# Design review: a minibinder against a bacterial HTH TetR-type domain-containing protein

Target, a bacterial HTH TetR-type domain-containing protein: MGRNKYPEETVAKILDAALELFCVQGYEGTSIQDIVDRLDGMTKGAVYHHFKSKEEIFNAAFDRATAPIAEHRRATLGAGNMTGAQKLKRLYAPESVVPQIELWARMHPAADPVKSSRLLAMQYQGSFDESADGNLLPVIEEGIADGSIACECPREAAEAVSLLANLWLLPLFRPLEPKERMLARAQCLAQMAAAVGLDLGNEVLQTTAQIWDVWNRAGW

Starting minibinder, 68 residues: SRRDRISPENAATAAAMTLDILMGHPWNSLLNPEYLRKRFDGLETDDDLRRVQRQVFAALVDARAAQR

In silico complex, binder last:
């Protein structure tokens, strides 16, 4: 709790090792001894000093891995010092997107999504419910209200951009293509968004390049 | 909280969401409180949200380990 350099450093080491093991061996397949063995000089007693159980370690490791992502999202959407146009660019910036993609790449199974019409239906539905309604539309409406965005069709624009980003730009339904192909889609998406008043900035290209790098390293 | 259980309805929803993500549903929906509140029942507090998030994540890492 307060400033205590040694407990914080020890806790961080335990949680980072645990998350890596959970992602490789699963929750059920990881023991506290596995975590101890991964860390030089660590004892079971030191781990139990901080955590009563594997479940406690798992909960803390998940919270540590996701807290910065959740805070960044909250800070961006709730920022009083940014116009809607600035928030729009930030939603597509690497710092808003890439950490989530990195965590996903560690967990996502190497499944063939083309085998499931359910997958397509879920991505389609998520584009409306989560991406458009939950993220993009509120930011566009804020920009209209503050004068930083000129868009006459905010709901339709949010839906179209979300659908294209999720179903066309991201290669969930196709093998990973050469990087320049994905960047060309991002450029085209940015041009289409601009036509309806949405400036995604260079940020979307930077993010697309970094997503490609993450997926290529993960063997996508 | 020392109450780690979720309702049978929410447990079924967590299992369905886990399968959806394994089949390619945007996993970042797991980190979207508005999406979770629409999909699960009675998620009133941050602790409620984290509880269902952790359940889905644990199931995801187990499923991925089993696929190897």
């Amino acid at each position: 709790m307060g400033r205590n350099k040694y407990p914080e450093e020890t806790v961080a080491k335990i949680l980072d090792a645990a998350l890596e093991l959970f992602c490789v061996q699963g929750y059920e397949g990881t023991s506290i001894q596995d975590i101890v063995d991964r860390l030089d000089g660590m004892t079971k007693g030191a781990v139990y000093h901080h955590f009563k159980s594997k479940e406690e370690i798992f909960n803390a490791a998940f919270d540590r891995a996701t807290a910065p992502i959740a805070e960044h999202r909250r800070a961006t959407l709730g920022a009083g010092n940014m116009t809607g146009a600035q928030k729009l660019k930030r939603l597509y910036a690497p710092e808003s997107v890439v950490p989530q993609i990195e965590l996903w790449a560690r967990m996502h199974p190497a499944a063939d999504p083309v085998k499931s019409s359910r997958l397509l239906a879920m991505q389609y539905q998520g584009s409306f419910d989560e991406s458009a309604d939950g993220n993009l539309l509120p930011v566009i409406e804020e920009g209209i209200a503050d004068g930083s965005i000129a868009c006459e069709c905010p709901r339709e624009a949010a839906e179209a951009v979300s659908l294209l980003a999720n179903l066309w730009l991201l290669p969930l339904f196709r093998p990973l293509e050469p990087k320049e192909r994905m960047l060309a889609r991002a450029q085209c998406l940015a041009q289409m968004a601009a036509a309806v008043g949405l400036d995604l900035g260079n940020e979307v290209l930077q993010t697309t390049a970094q997503i490609w790098d993450v997926w290529n390293r993960a063997g996508w | 909280s020392r109450r780690d259980r979720i309702s049978p309805e929410n447990a079924a929803t967590a299992a369905a969401m886990t399968l959806d993500i394994l089949m390619g549903h945007p996993w970042n929906s797991l980190l979207n409180p508005e999406y979770l509140r629409k999909r699960f029942d009675g998620l009133e507090t941050d602790d409620d949200l984290r509880r269902v998030q952790r359940q889905v994540f644990a199931a995801l890492v187990d499923a991925r380990a089993a696929q190897r």

The site was largely helical. Binder helix 4 lay across a hydrophobic patch that included target F22, F58, F62 and M107, with the acidic E28 and D63 at its edges. Binder helix 2 reached target Q100, W104 and M122, while the following loop and helix 3 met target R73 and E130.

All structures and effects were computed, by comparing predicted interfaces, and none was measured. A script chose the mutations, and each candidate was built on and compared with the template, meaning the best design so far.

## G24S

Binder G24, in helix 2, only grazed target L119, Q123 and L172. Mutating it to serine left predicted binding essentially unchanged, and the template stayed. The serine rested against target L172 in a shifted pose, where binder I21 took over from D20 in contacting target M122. The gains and losses may have cancelled.

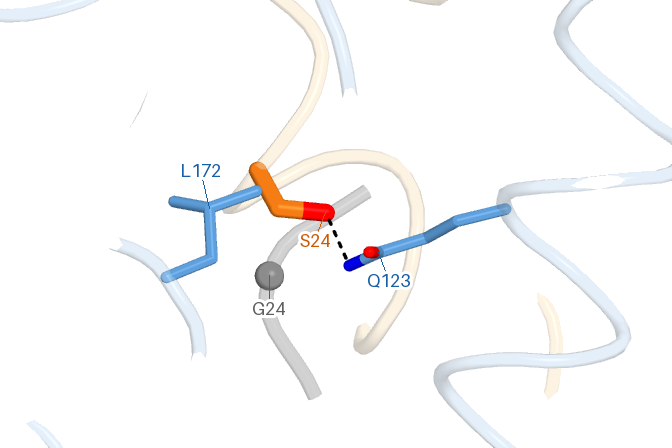
G24S near target Q123 and L172, with the old binder laid onto the new pose, the old residue in gray, the new one in orange and target residues in blue. The close-ups each come from a single predicted structure, whose polar contacts are dashed; some don't hold up in repeat predictions, and the text doesn't count them.

## N28H/N32S

Binder N28, in helix 2, brushed target Q100 and E130, while N32, in the next loop, hydrogen-bonded to target R73 and lay against E130. Histidine and serine in their places were predicted to weaken binding and were dropped. The candidate could not be placed reliably. Shortening residue 32 may have cost its hydrogen bond, but neither mutation was tested alone.

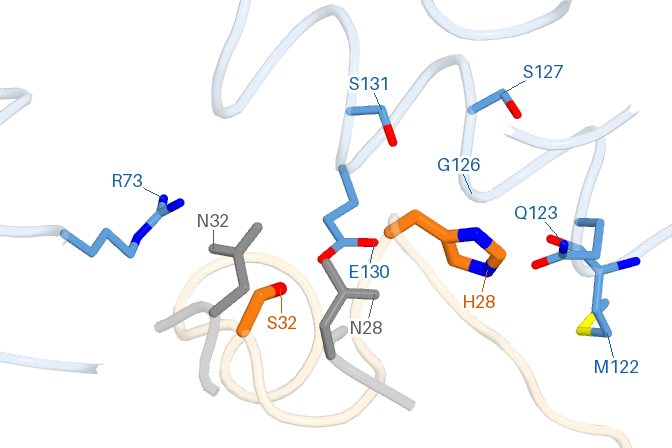
N28H/N32S laid onto the earlier design's pose, near target R73, M122, Q123 and E130.

## R54Q

In helix 4, binder R54 lay against target N59 and F62 and formed a salt bridge with D63. Glutamine here was predicted to weaken binding greatly, so arginine stayed. No dependable pose emerged. The shorter, neutral amide may have been unable to cover the target's aromatic ring and reach the acid at once.

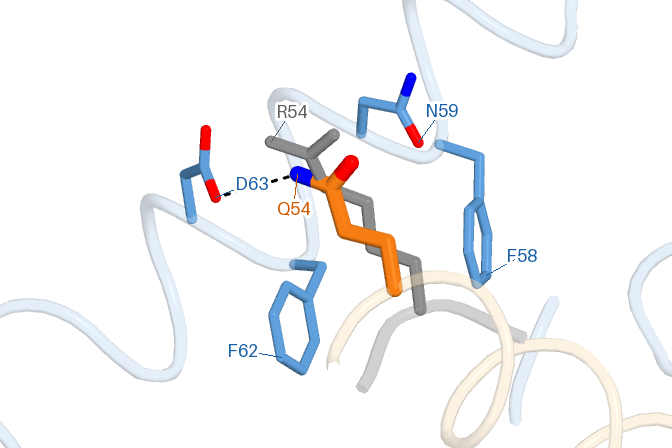
R54Q beside target F58, N59, F62 and D63.

## R68K

The binder's C-terminal R68 hydrogen-bonded to the backbone of target V24. A change to lysine made no appreciable difference to predicted binding and was not kept. Lysine only skimmed V24, but binder R64 gained a hydrogen bond to the backbone of target C23, and binder V61 met target Y27, which perhaps compensated.

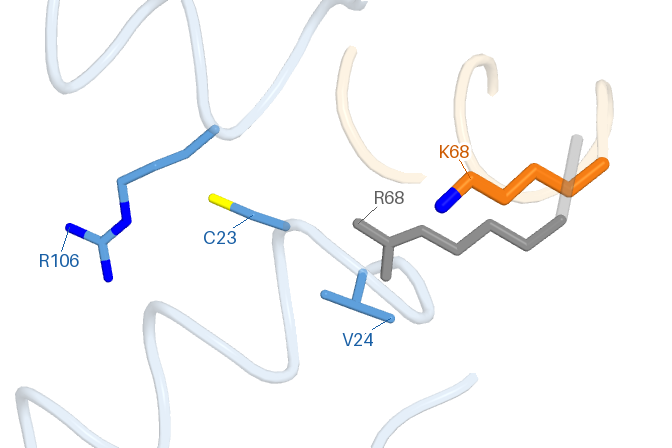
R68K with target C23, V24 and R106.

## L22W

Binder L22, in helix 2, had only glancing contact with target A111. With tryptophan there, predicted binding held about level, and the template was retained. The pose shifted, and the new ring met target W104 while binder W27 lost it. One tryptophan appeared to have replaced the other on that surface, with little net benefit.

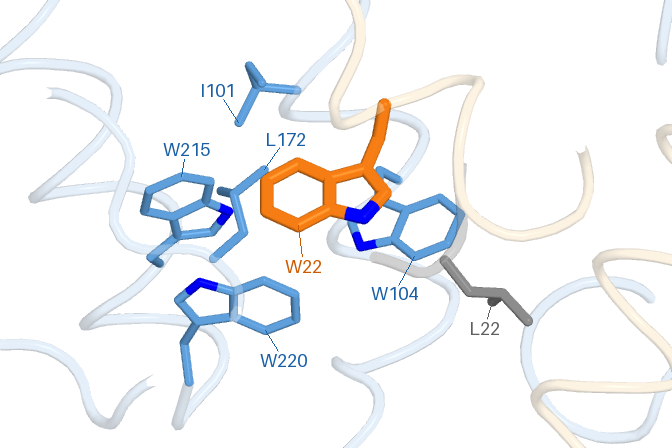
L22W near target I101, W104 and L172, with the old binder laid onto the new pose.

## F57W

Binder F57, in helix 4, nestled among target L19, F58, F62 and M107. Enlarging it to tryptophan was predicted to weaken binding, and phenylalanine remained. The candidate's pose was uncertain. A pocket that suited a phenyl ring probably had too little room for the larger indole.

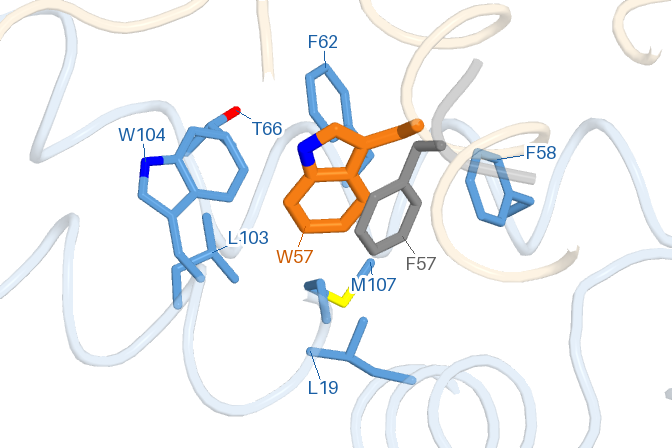
F57W among target L19, F58, F62 and M107.

## R54H

This candidate put histidine in place of binder R54, which contacted target N59 and F62 and paired with D63. Binding was predicted to stay much the same, so the template did too. Histidine preserved the packing and hydrogen-bonded to D63. In the shifted pose, helix 2 gained hydrogen bonds while binder N32 and E34 lost polar links to target R73. A salt bridge at position 54 thus seemed dispensable, and the flat ring may have packed better than glutamine could.

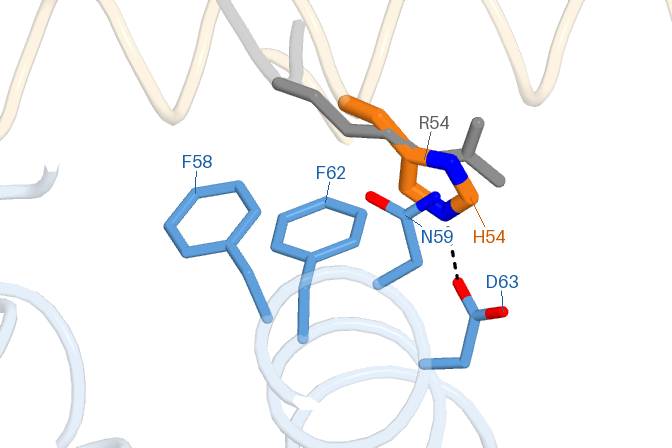
R54H beside target F58, N59, F62 and D63.

## L60R

Binder L60, in helix 4, lay at the fringe of the interface, just reaching target M107. Arginine was predicted to weaken binding sharply and was discarded. There was no trustworthy pose to inspect, but a charge beside the target's hydrophobic patch may have been costly to strip of water.

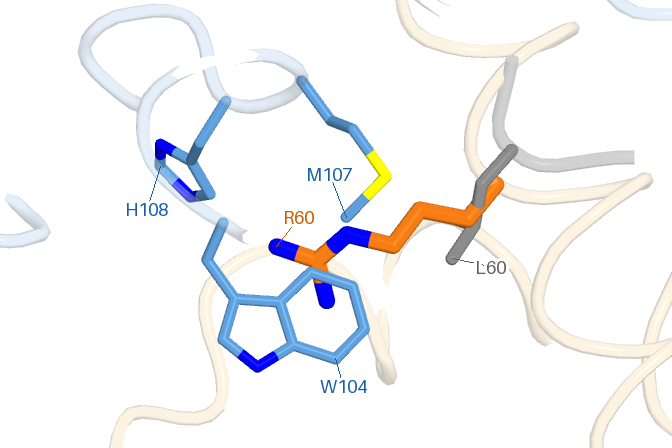
L60R near target W104, M107 and H108.

## I21E/R64W

Binder I21, in helix 2, had no consistent target contact, and R64, in helix 4, lay along target M107, H108 and P109. Together, glutamate at 21 and tryptophan at 64 were predicted to strengthen binding greatly, and this candidate became the template.

The pose shifted, bringing binder E21 against target M122 and binder D20 against target R118. W64 kept the arginine's packing partners and added a hydrogen bond to the backbone of target M107. The indole plausibly offered both a broad surface and a well-placed donor, while the acid may have suited the basic region around R118. This comparison could not divide the credit.

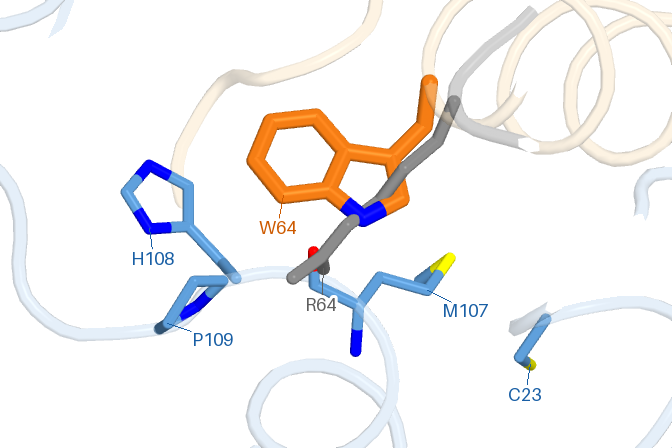
R64W with target C23, M107, H108 and P109, the old binder laid onto the new pose.

## A58M

Binder A58, in helix 4, touched target Y27 and F58. Extending it to methionine was predicted to strengthen binding, and the mutation joined the template. Its partners did not change, so the longer, flexible side chain probably filled the space against those aromatic rings more completely.

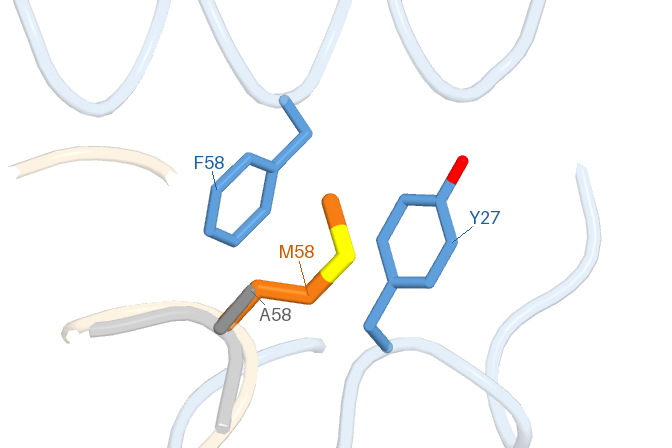
A58M beside target Y27 and F58.

## W64Q

Binder W64 covered target M107, H108 and P109 and hydrogen-bonded to the M107 backbone. Predicted binding weakened when glutamine replaced it, so tryptophan stayed. Glutamine kept the hydrogen bond and the M107 packing but lost H108 and P109, and a backbone hydrogen bond from binder G24 to target Q123 also disappeared. This suggested that the ring's surface mattered beyond its ability to donate a hydrogen bond.

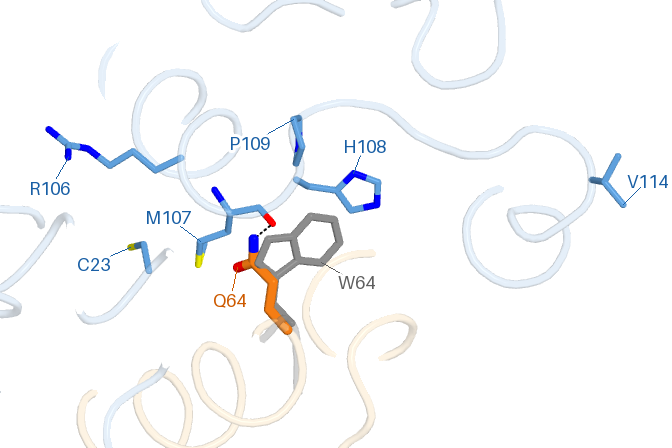
W64Q near target M107, H108 and P109.

## P26S

Binder P26, in helix 2, leaned on target W104 and hydrogen-bonded through its backbone to target Q100. Serine was predicted to strengthen binding and was carried forward. It made only faint contact with W104, but new packing appeared between binder D20 and target S116, binder M23 and target P109, and binder H25 and target M122, although some other contacts lapsed. Removing proline's backbone constraint may have let the helix settle more favorably.

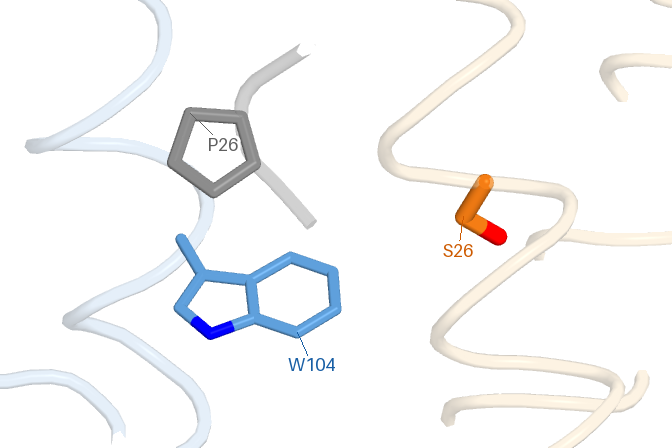
P26S beside target W104, with the old binder laid onto the new pose.

## D20E/M23L

In helix 2, binder D20 contacted target S116, R118 and L119, and binder M23 contacted target W104, P109 and L119. Exchanging them for glutamate and leucine was predicted to weaken binding, and neither mutation was kept. E20 held its partners and added a hydrogen bond to the R118 backbone, whereas L23 retained only L119. Leucine's shorter reach was a likely cause, though the paired mutations left that unproven.

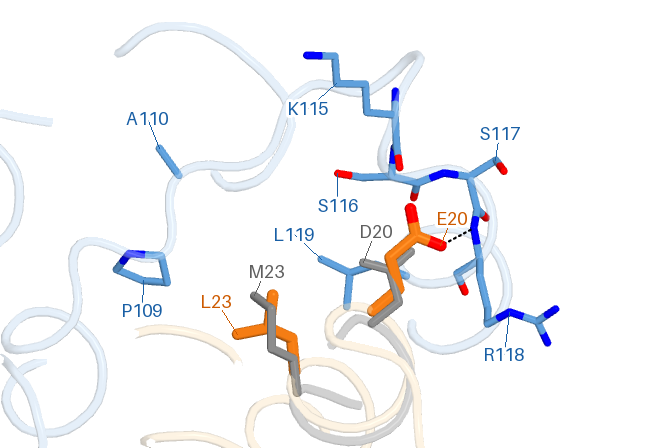
D20E/M23L near target P109, S116, R118 and L119.

## E21I/M58A

This candidate restored the starting residues at binder E21, by now in a salt bridge with target R118, and binder M58, which lay against target Y27 and F58. The pair was predicted to weaken binding substantially, and the template stood. Isoleucine found no lasting partner, while alanine still touched the same rings with less surface. Since A58M alone had brought a more moderate gain, the size of this loss hinted that the salt bridge also contributed.

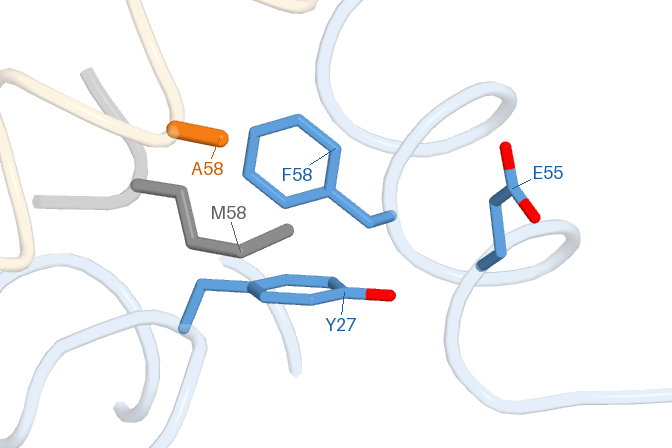
M58A with target Y27, E55 and F58.

## D62H

Binder D62, in helix 4, sat against target Y27 and E28 and hydrogen-bonded to their backbone, close to the like charge of E28. Histidine was predicted to weaken binding markedly and was not adopted. It still touched E28, but the backbone hydrogen bonds were gone. A carboxylate is a good acceptor for backbone NH groups, and that role apparently outweighed any repulsion.

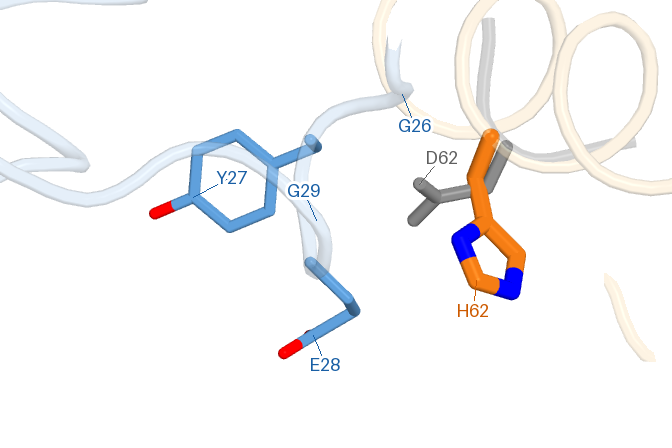
D62H beside target G26, Y27, E28 and G29.

## D62F

Phenylalanine was next placed at binder D62, the partner of the target's Y27 and E28 backbone. Predicted binding fell steeply, and aspartate was retained. No reliable pose was found. A phenyl ring cannot replace those hydrogen bonds, and its bulk may also have crowded the target loop.

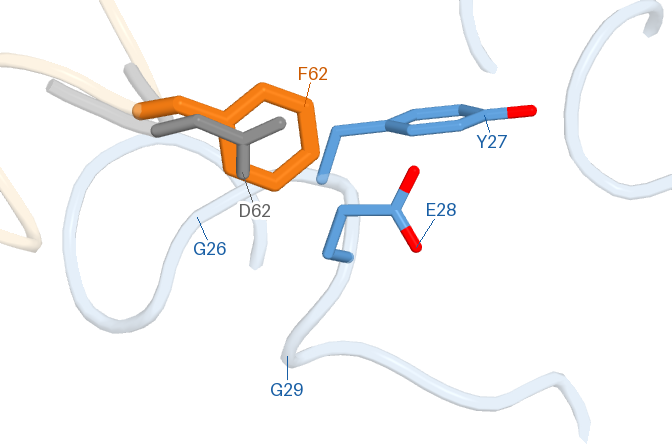
D62F laid onto the earlier design's pose, near target G26, Y27, E28 and G29.

## L60R on the later template

Binder L60, which now packed against target M107, was again mutated to arginine. The mutation was predicted to weaken binding, though less severely than before, and leucine stayed. Arginine maintained the M107 contact, while contacts around helix 2 were reshuffled, including loss of the backbone hydrogen bond between binder W27 and target Q100. The local contacts did not explain the result, although both attempts fitted a preference for a nonpolar side chain.

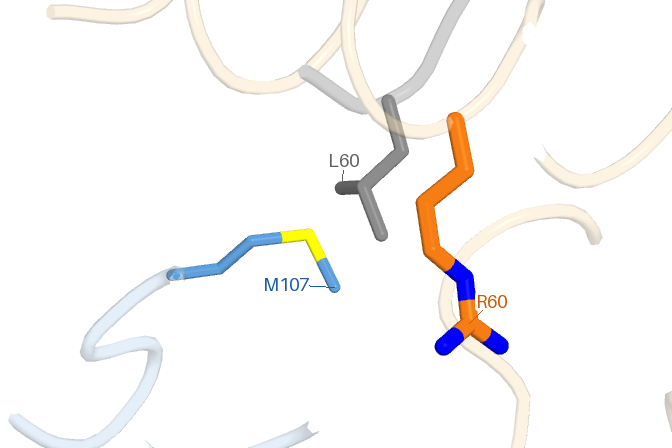
L60R beside target M107.

## M23K

Binder M23 spanned target W104, P109 and L119. Lysine in its place was predicted to weaken binding greatly and was set aside. Like leucine earlier, it kept only L119, and binder D20 and H25 lost their contacts with target S116 and M122, respectively. This hydrophobic recess probably needed a side chain that was both long and uncharged.

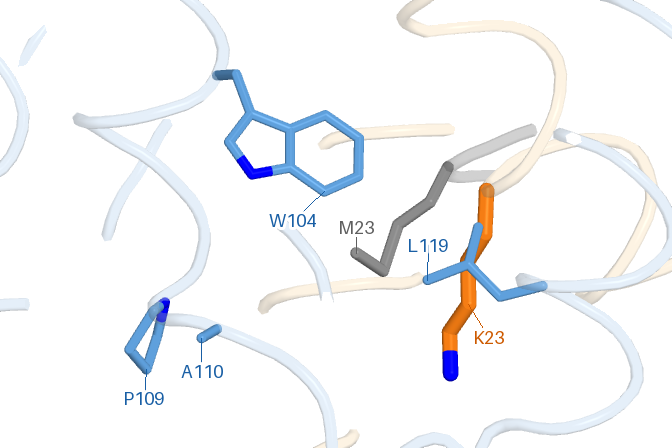
M23K among target W104, P109, A110 and L119.

## I21E/P26S/A58M/R64W

The best design overall carried these four mutations, which together were predicted to strengthen binding greatly over the start. Its interface was modelled with confidence.

Final sequence: SRRDRISPENAATAAAMTLDELMGHSWNSLLNPEYLRKRFDGLETDDDLRRVQRQVFMALVDAWAAQR

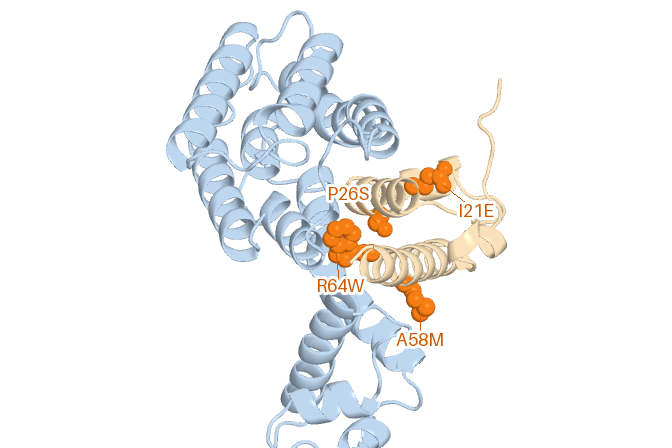
The whole final complex, with the target in pale blue, the binder in pale orange and the side chains that differ from the start as orange spheres.

## What this target wants from a binder

On helix 4, the predictions favored a closely fitted hydrophobic face: phenylalanine at binder 57 in the pocket by target F58, F62 and M107, methionine at binder 58 against target Y27 and F58, leucine at binder 60, and tryptophan at binder 64 across target M107 to P109. Polar anchors flanked that face. Binder 62 did best as aspartate, bonded to the backbone of target Y27 and E28, and binder 54 accepted arginine or histidine, each of which packed against target F62 and engaged D63.

On helix 2, they favored methionine at binder 23 between target W104, P109 and L119, serine over proline at binder 26, and probably an acid at binder 21 facing target R118. Binder W27 and V61 were well embedded in the final interface, and binder N32 linked target R73 and E130, but none of these was varied alone.

The predictions argued against positive charge at binder 23 or 60, a larger ring at 57, glutamine at 54 or 64, and aromatic replacements for D62, despite its acidic neighbor on the target. They also disfavored the pairs N28H/N32S and D20E/M23L. The mutations tried at binder 22, 24 and 68 rearranged contacts without appreciably changing predicted binding.